Q: What is the target?

A: It is a DUF971 domain-containing protein from Chloroflexota, possibly just one domain of it. The binder is a nanobody, numbered sequentially along its chain.

Q: Here is the target sequence: MTTDQKQTPLDIAIDLKQSEVRIKWQDGHTSVYALDFLRKNCPCALCEEERKKAEATPMYVMSPDLANALGELDPSRPAEKVGQYALQFFWTDGHRSGIYTYAYLRQLG

And here is the starting nanobody: QVQLVESGGGLVQAGGSLRLSCTASGRTFSFAEAAWFRQAPGKEREFLATVEWITDTTYYMDSVKGRFTISRDKGKNTVYLQMDSLKPEDTAVYYCTARDVFRPWIQYWGQGTQVTVSS

Modelled complex:
């Protein structure tokens, strides 16, 4: 299977009851992501900087907004496709700047 | 090779305005997200604002909300930071960052542009 097939979703399901996202890929692999895992791994510039600070400084205290993130999606608008390459999630903590490309999602699991 | 180049920095009086630009160069680069950071002497790097390229979704830190505006021009492959009502505490080196659609695990950084706000 080619790299393009590994990163091409055939089906994307958001299961709010089980708090997970499932993606079936063109290469036959299925990824299952817990919502709190996705929130903790938000790729936006702010969340990436916070993770870098936490790794570099053992006593670093995350901002209250990130420390209190619950990994819950807005049930009326949980996510949207961005172009043909990504998902944007709408978290109940108001965070929506993270753009999860399919390449990134496949790298996550 | 992708390079981000900032421009538009300089010296400005308090209350003034500056517009920073950041242009991506390289053979294949398609913005997924762009962001602005700054770092004042002796301080840790500070996130300011981000924009998602397709949806134009923006987010601002409270310290700059209402004074700074991030925007992008898709045709020029350029992200902007409009800075209004500048204060001496805004003095810093300003950095552009971006993620490419095709290599989203890589965050590219510009070299920075100096902004100095005099009282």
């Amino acid at each position: 299977m080619t790299t393009d097939q590994k990163q091409t979703p055939l089906d994307i399901a958001i299961d709010l009851k089980q708090s997970e996202v499932r993606i079936k890929w063109q290469d036959g692999h299925t990824s299952v992501y817990a919502l709190d895992f996705l929130r903790k791994n938000c790729p936006c510039a702010l969340c990436e900087e916070e993770r870098k600070k936490a790794e570099a400084t053992p006593m670093y205290v995350m901002s209250p907004d990130l420390a209190n993130a619950l990994g819950e999606l807005d049930p009326s608008r949980p996510a949207e496709k961005v172009g043909q390459y990504a998902l944007q999630f709408f978290w109940t903590d108001g965070h929506r700047s993270g753009i999860y490309t399919y390449a990134y999602l496949r790298q996550l699991g | 090779q992708v390079q981000l180049v900032e421009s538009g920095g300089g010296l400005v009086q308090a209350g003034g305005s500056l517009r920073l630009s950041c242009t991506a160069s390289g053979r294949t680069f398609s913005f997924a997200e762009a962001a602005w950071f700054r770092q004042a002497p002796g301080k840790e790097r500070e996130f300011l604002a981000t924009v998602e390229w397709i949806t134009d979704t923006t987010y601002y830190m409270d310290s700059v909300k209402g004074r700074f505006t991030i925007s992008r021009d898709k045709g020029k492959n350029t992200v902007y930071l409009q800075m209004d009502s500048l204060k001496p505490e805004d003095t810093a080196v300003y950095y552009c960052t971006a993620r490419d659609v095709f290599r989203p695990w890589i965050q590219y950084w510009g070299q920075g542009t100096q902004v100095t706000v005099s009282s």

Where is the site?

A: It spans the target's stretch from Pro43 to Lys53, strand residues Val82, Tyr85 and Gln88, and the mostly loop segment from Arg96 to Tyr104. Every structure and outcome here is computed, with nothing measured in a lab.

Q: The first candidate has phenylalanine in place of Ile54 and valine in place of Thr55. Both original CDR2 residues rest on target Val82, and Ile54 also meets Tyr85. Would this be expected to raise or lower binding?

A: Neither; it would likely stay about the same, so the starting design is kept. Val55 still meets Val82, while Phe54 retains only Tyr85. The larger ring appears to offer no net advantage.

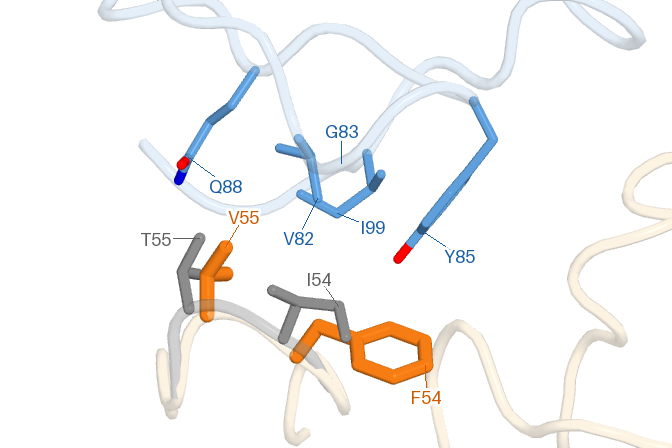
Phe54 and Val55 near target Val82 and Tyr85, with old side chains gray, new ones orange and target residues blue. In every panel, a dashed line is a polar contact in that particular model; only those that persist from model to model count as bonds in the text.

Q: Take leucine in place of Ile54, and glutamate in place of CDR3's Trp105, which grazes target Ala103 and Gln107. Is predicted binding gained or reduced?

A: Gained, and both changes carry forward. Leu54 keeps Val82 and Tyr85, Glu105 hydrogen-bonds to target Gln107, and binder Met61 now meets target Leu46. The added polar contact may help, but neither change is tested alone.

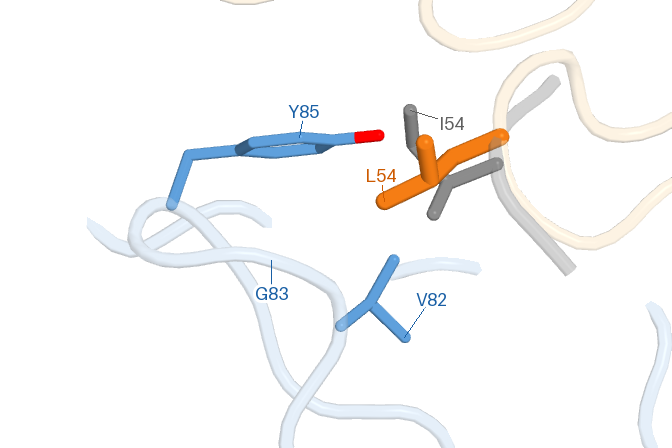
Leucine at binder position 54, with target Val82, Gly83 and Tyr85.

Q: How should aspartate in place of Glu52, with tyrosine in place of Glu105, rank against the best design so far? Glu52 lies against target Ile99, and Glu105 bonds to target Gln107.

A: Far below it in predicted binding, with no reliable pose to inspect. Aspartate may be too short to reach the Ile99 loop, though the tyrosine could also be responsible.

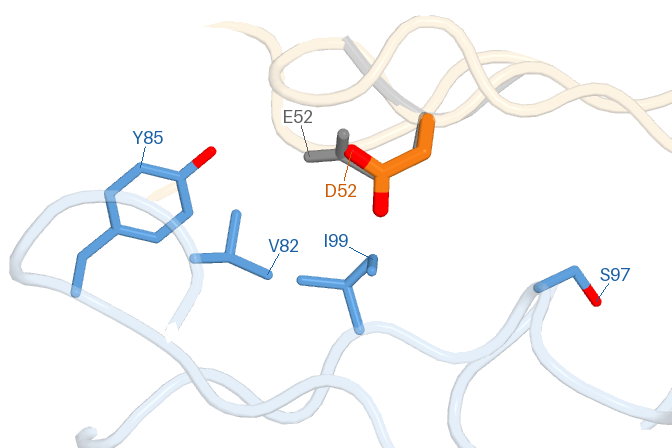
Asp52 overlaid on the earlier pose, near target Ser97 and Ile99.

Q: Aspartate in place of Glu52 returns, with arginine in place of Tyr59, threonine in place of Val101 and proline in place of Phe102. Tyr59 contacts target Leu46 and Asp65, Val101 rests on Tyr85, and Phe102 skims Ala103. How does binding shift, if at all?

A: The prediction shifts sharply downward, and the binder's placement becomes uncertain. Asp52 is again a suspect, but lost hydrophobic packing or a proline-constrained CDR3 could matter too.

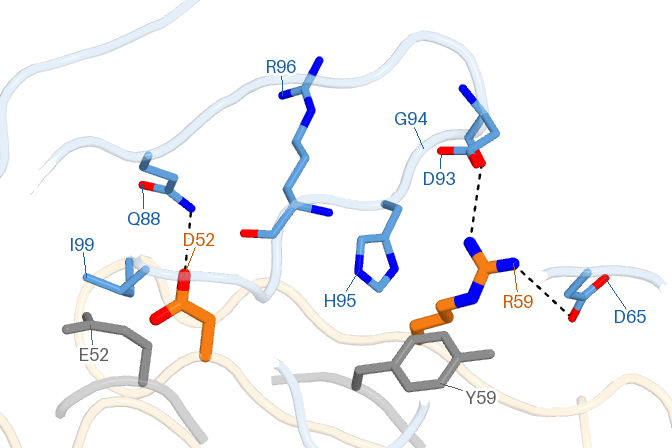
Arg59 and Asp52 with target Asp65, Arg96 and Ile99.

Q: Can methionine in place of Ala32, with phenylalanine in place of Thr55, be regarded as beneficial? Ala32, in CDR1, hardly reaches target Thr101, while Thr55 sits on Val82.

A: No, the pair is predicted to be highly detrimental, and no convincing complex emerges. Both side chains grow, so crowding at either position is plausible.

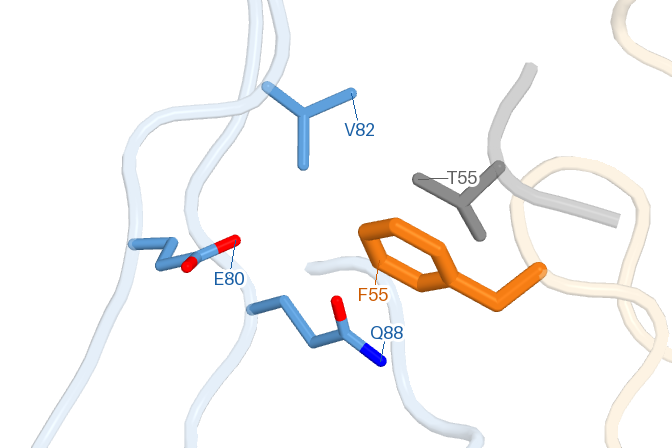
Phe55 beside target Glu80, Val82 and Gln88.

Q: In CDR3, Arg99 forms a salt bridge with target Glu48 and hydrogen-bonds to Pro43's backbone, while binder Gln107 bonds to target Lys52. How does lysine in place of Arg99, with arginine in place of Gln107, stack up?

A: Ahead in predicted binding, so both are kept. Lys99 retains the Glu48 bridge, and Arg107 joins it while packing against Ala45 and Glu48. Extra positive charge there may outweigh the lost hydrogen bonds and binder Glu33's looser contact with Cys44 and Ala45.

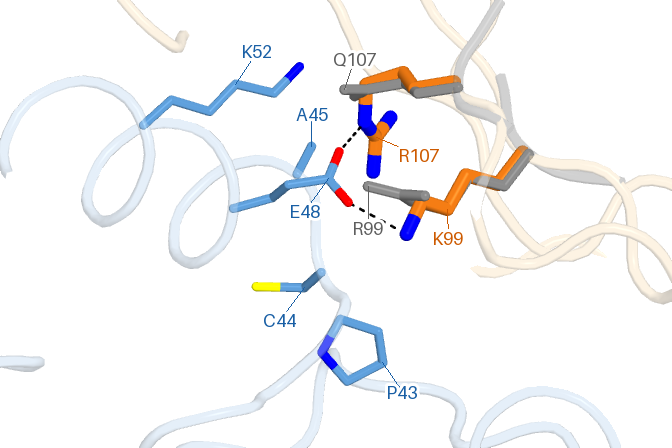
Arg107 and Lys99 with target Pro43, Ala45, Glu48 and Lys52.

Q: Glu33 now only brushes target Pro43, Cys44 and Ala45, and Glu105 only brushes target Gln107. Would threonine in place of Glu33 and aspartate in place of Glu105 be expected to raise or lower binding?

A: Lower it, most likely. Thr33 reaches target Ile99, and Asp105 remains peripheral. Binder Arg107 loses its packing on Glu48, and binder Arg45 approaches the like-charged target Lys52, so the interface may settle less favorably.

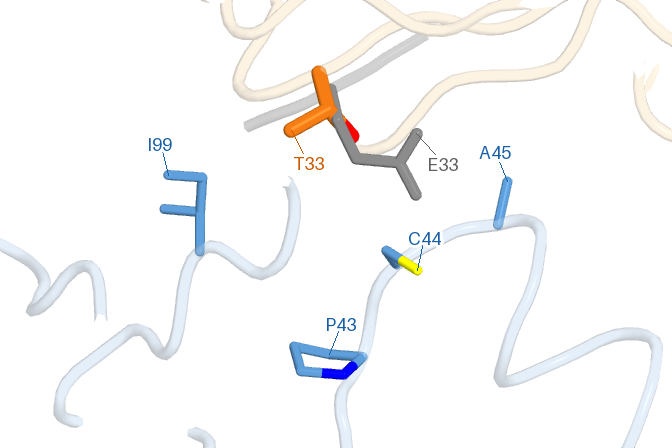
Thr33 with target Cys44, Ala45 and Ile99.

Q: Consider glutamate in place of Ala32, aspartate in place of Leu54, valine in place of Lys99 and tryptophan in place of Phe102. Leu54 covers target Val82 and Tyr85, Lys99 pairs with Glu48, and the others make glancing contact with Thr101 and Ala103. Is predicted binding gained or reduced?

A: Greatly reduced, with no dependable pose. Putting acids beside a hydrophobic patch and removing a salt-bridging lysine both look costly, though their effects cannot be separated.

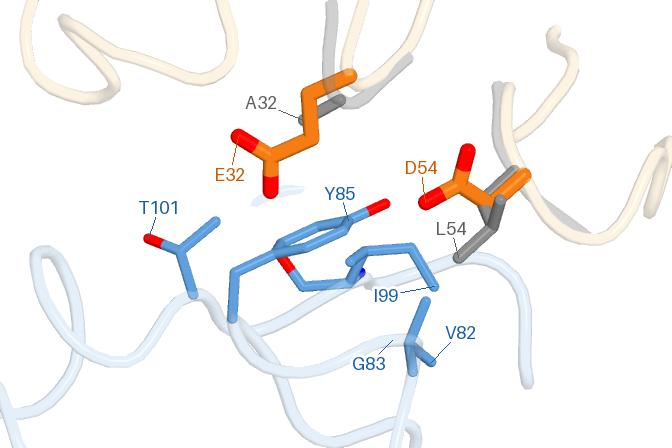
Asp54 and Glu32 overlaid on the earlier pose, near target Val82, Tyr85 and Ile99.

Q: Where should valine in place of Glu33, with asparagine in place of Val101, rank? Glu33 is still marginal near target Ala45, and Val101 leans on Tyr85.

A: Far below the best design so far, by prediction, and its position is unresolved. Polar asparagine may suit Tyr85's ring poorly, or Glu33 may matter more than its light contacts suggest.

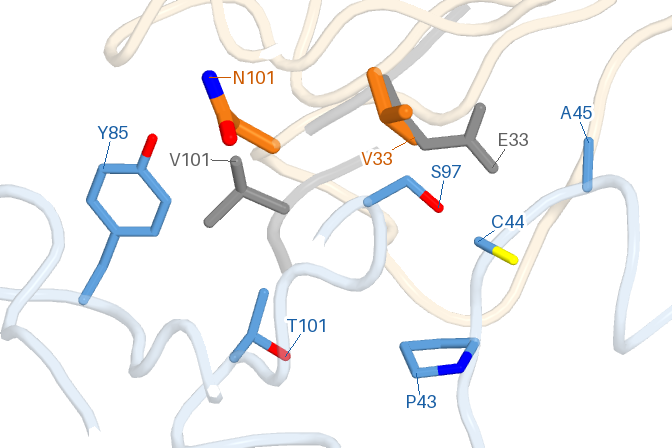
Asn101 and Val33 with target Cys44, Ala45 and Tyr85.

Q: How does binding shift with just leucine in place of Ala32, which scarcely meets target Thr101?

A: It shifts upward in the prediction, and Leu32 stays. It nestles against target Tyr85, Ile99 and Thr101, probably filling hydrophobic space that alanine leaves empty. Binder Thr57 regains a hydrogen bond to Gln88, and binder Pro104 trades target Ala103 and Tyr104 for Thr101.

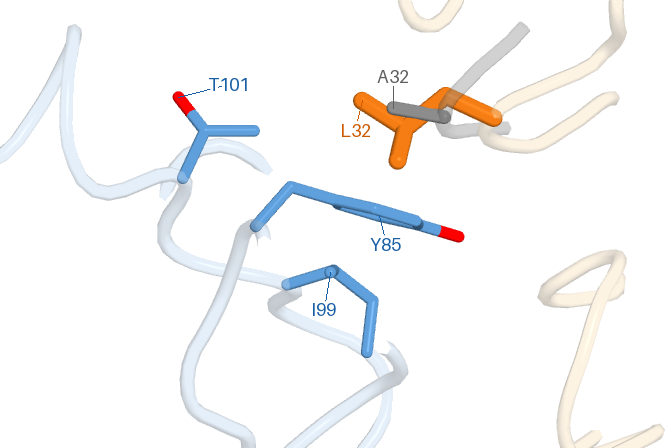
Leu32 with target Tyr85, Ile99 and Thr101.

Q: Pro104 now rests on target Thr101, while Arg107 touches Ala45 and pairs with Glu48. Is leucine in place of Pro104, with histidine in place of Arg107, beneficial?

A: No, it is predicted to be very harmful, leaving no trustworthy pose. Mostly neutral histidine would be a poor partner for Glu48, and losing proline may loosen CDR3.

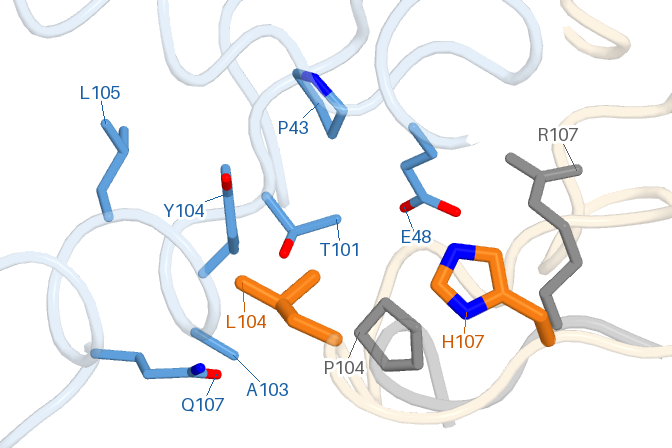
Leu104 and His107 overlaid on the earlier pose, near target Glu48, Thr101 and Tyr104.

Q: How does aspartate in place of Glu33, with tyrosine in place of Lys99, compare? Glu33 grazes target Ala45, and Lys99 bridges to Glu48.

A: It falls far behind in predicted binding and is not docked with any confidence. Tyrosine cannot supply lysine's charge, and aspartate shortens the reach toward Ala45; either could contribute.

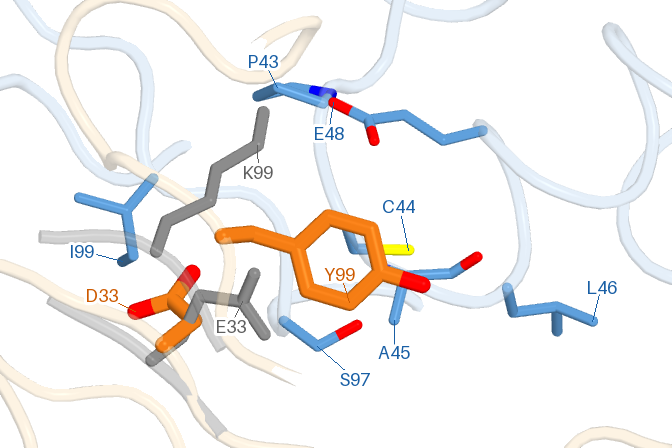
Tyr99 and Asp33 overlaid on the earlier pose, near target Pro43, Ala45 and Glu48.

Q: Would tyrosine in place of Glu33, beside target Ala45, and alanine in place of Thr55, on Val82, be expected to raise or lower binding?

A: Lower it greatly, most likely. Tyr33 packs against Cys44 and Ala45 and hydrogen-bonds to Glu48, but Ala55 makes no lasting contact. Despite some gains elsewhere, binder Leu32 loses Tyr85, Phe37 loses Ala45, and Glu44 loses its bridge to target Lys53. The new ring may disturb its neighbors, or alanine may be too small.

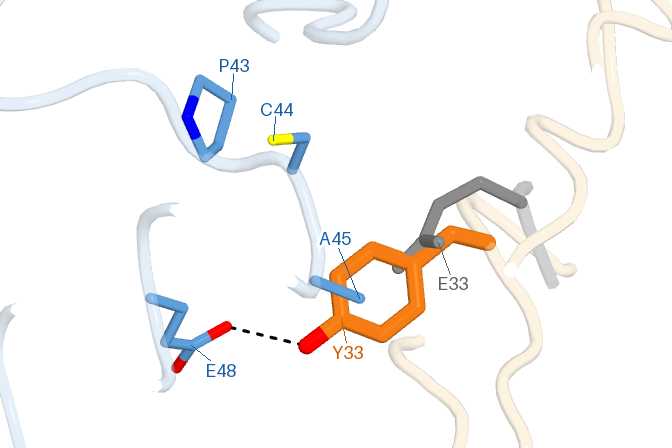
Tyr33 with target Cys44, Ala45 and Glu48.

Q: In CDR3, take lysine in place of Thr97, leucine in place of Val101, proline in place of Arg103 and proline in place of Ile106. Only Val101 has a steady partner, target Tyr85. Is predicted binding gained or reduced?

A: Gained, and all four carry forward. Lys97 bridges to target Glu48, Leu101 keeps Tyr85, Pro103 meets Ala103, and Pro106 has no stable contact. Binder Glu33 recovers its packing and its hydrogen bond to Ala45's backbone, although Leu32 leaves Tyr85, Pro104 leaves Thr101, and the bridge to Lys53 goes. Added charge pairing and a stiffer loop are plausible reasons, neither isolated.

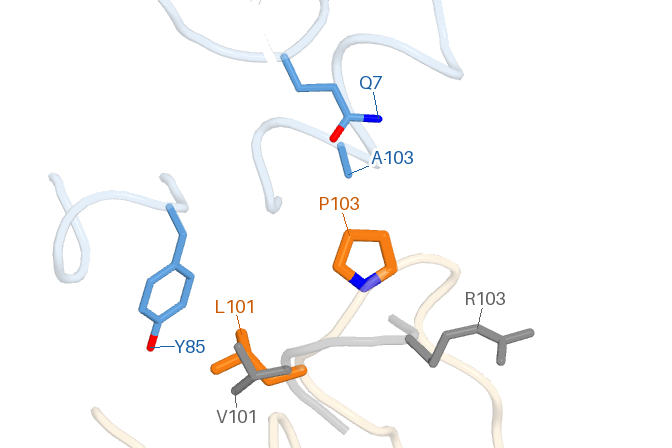
Leu101 and Pro103 with target Gln7, Tyr85 and Ala103.

Q: How should phenylalanine in place of Leu32, with asparagine in place of Thr55, be ranked? Leu32 lies on target Ile99 and Thr101, and Thr55 on Val82.

A: Far below the best design so far in predicted binding. Phe32 finds no steady contact, Asn55 swaps Val82 for a hydrogen bond to Gln88, and binder Pro103 loses Ala103. That bond apparently cannot replace the lost packing.

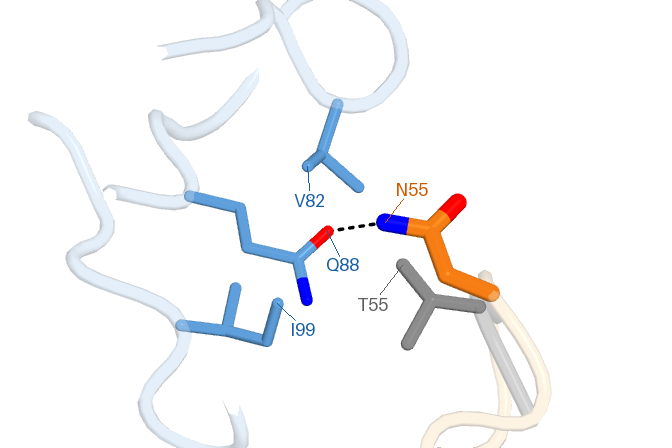
Asn55 with target Val82, Gln88 and Ile99.

Q: How does binding shift with valine in place of Thr55 and histidine in place of Glu105? Thr55 touches target Val82, and Glu105 now packs against and hydrogen-bonds to target Thr101.

A: Upward, according to the prediction, so both are kept. Each retains its predecessor's contacts, while binder Glu52 moves from target Ser97 to Gly98, bonding to its backbone. Valine may suit hydrophobic Val82, but it brings no clear gain when paired with Phe54, and the contacts do not settle which change helps.

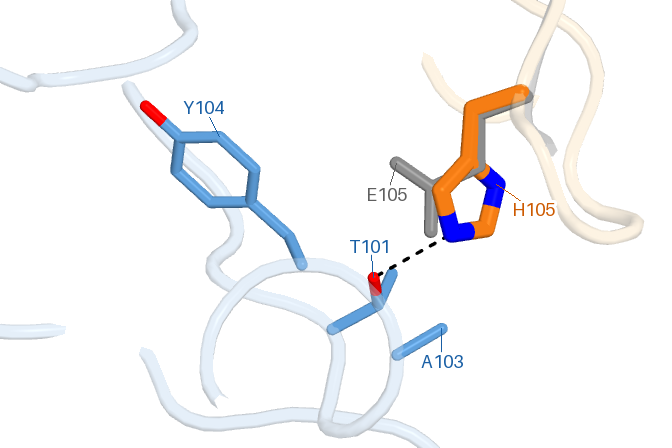
His105 with target Thr101, Ala103 and Tyr104.

Q: Glu33 currently packs against target Cys44 and Ala45 and hydrogen-bonds to Ala45's backbone. Can leucine in place of Glu33 be regarded as beneficial?

A: No, on its own it is predicted to be severely detrimental, with no credible pose. Leucine's side chain cannot accept that hydrogen bond. Every candidate replacing Glu33 fares worse, even when its contacts are faint, so it may also help shape the binding surface.

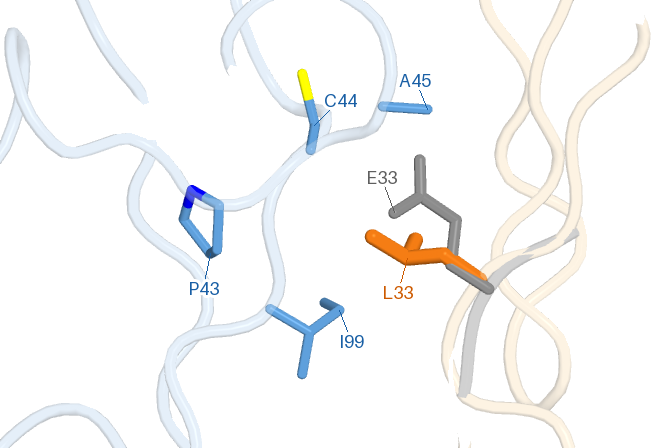
Leu33 overlaid on the earlier pose, near target Pro43, Cys44 and Ala45.

Q: Which design is best overall?

A: The one that adds Val55 and His105, on top of Leu32, Leu54, Lys97, Lys99, Leu101, Pro103, Pro106 and Arg107. Its modelled interface is confident, and its predicted binding is far better than the starting design's.

Its sequence is: QVQLVESGGGLVQAGGSLRLSCTASGRTFSFLEAAWFRQAPGKEREFLATVEWLVDTTYYMDSVKGRFTISRDKGKNTVYLQMDSLKPEDTAVYYCKAKDLFPPHPRYWGQGTQVTVSS

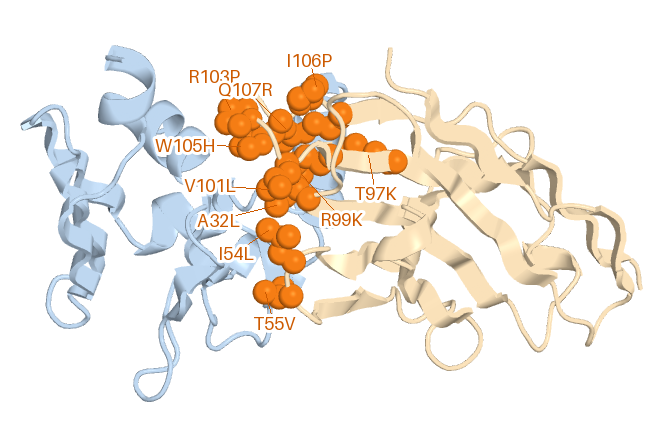
The final complex, with the target pale blue, the binder pale orange and side chains that differ from the start as orange spheres.

Q: What does this target want from a binder?

A: The predictions favor positive charge around target Glu48, where binder Lys97 and Arg107 form salt bridges and Lys99 bonds to nearby Pro43's backbone. They also favor medium-sized aliphatic side chains on the target's hydrophobic patch: Leu32 on Ile99 and Thr101, Leu54 and Val55 on Val82, and Leu54 and Leu101 on Tyr85.

Binder Glu33 and Glu52 accept backbone hydrogen bonds from target Ala45 and Gly98, while Thr57 and His105 bond to Gln88 and Thr101. Binder Phe37, Phe47, Tyr59 and Met61 cover the helix at Ala45 and Leu46, and Arg45 pairs with Glu49.

Above all, the predictions argue against replacing Glu33. More tentatively, since these changes come in combinations, they disfavor shortening Glu52, removing positive charge at binder positions 99 or 107, placing aromatic rings at 32 or 55, and introducing polar side chains at 54 or 101.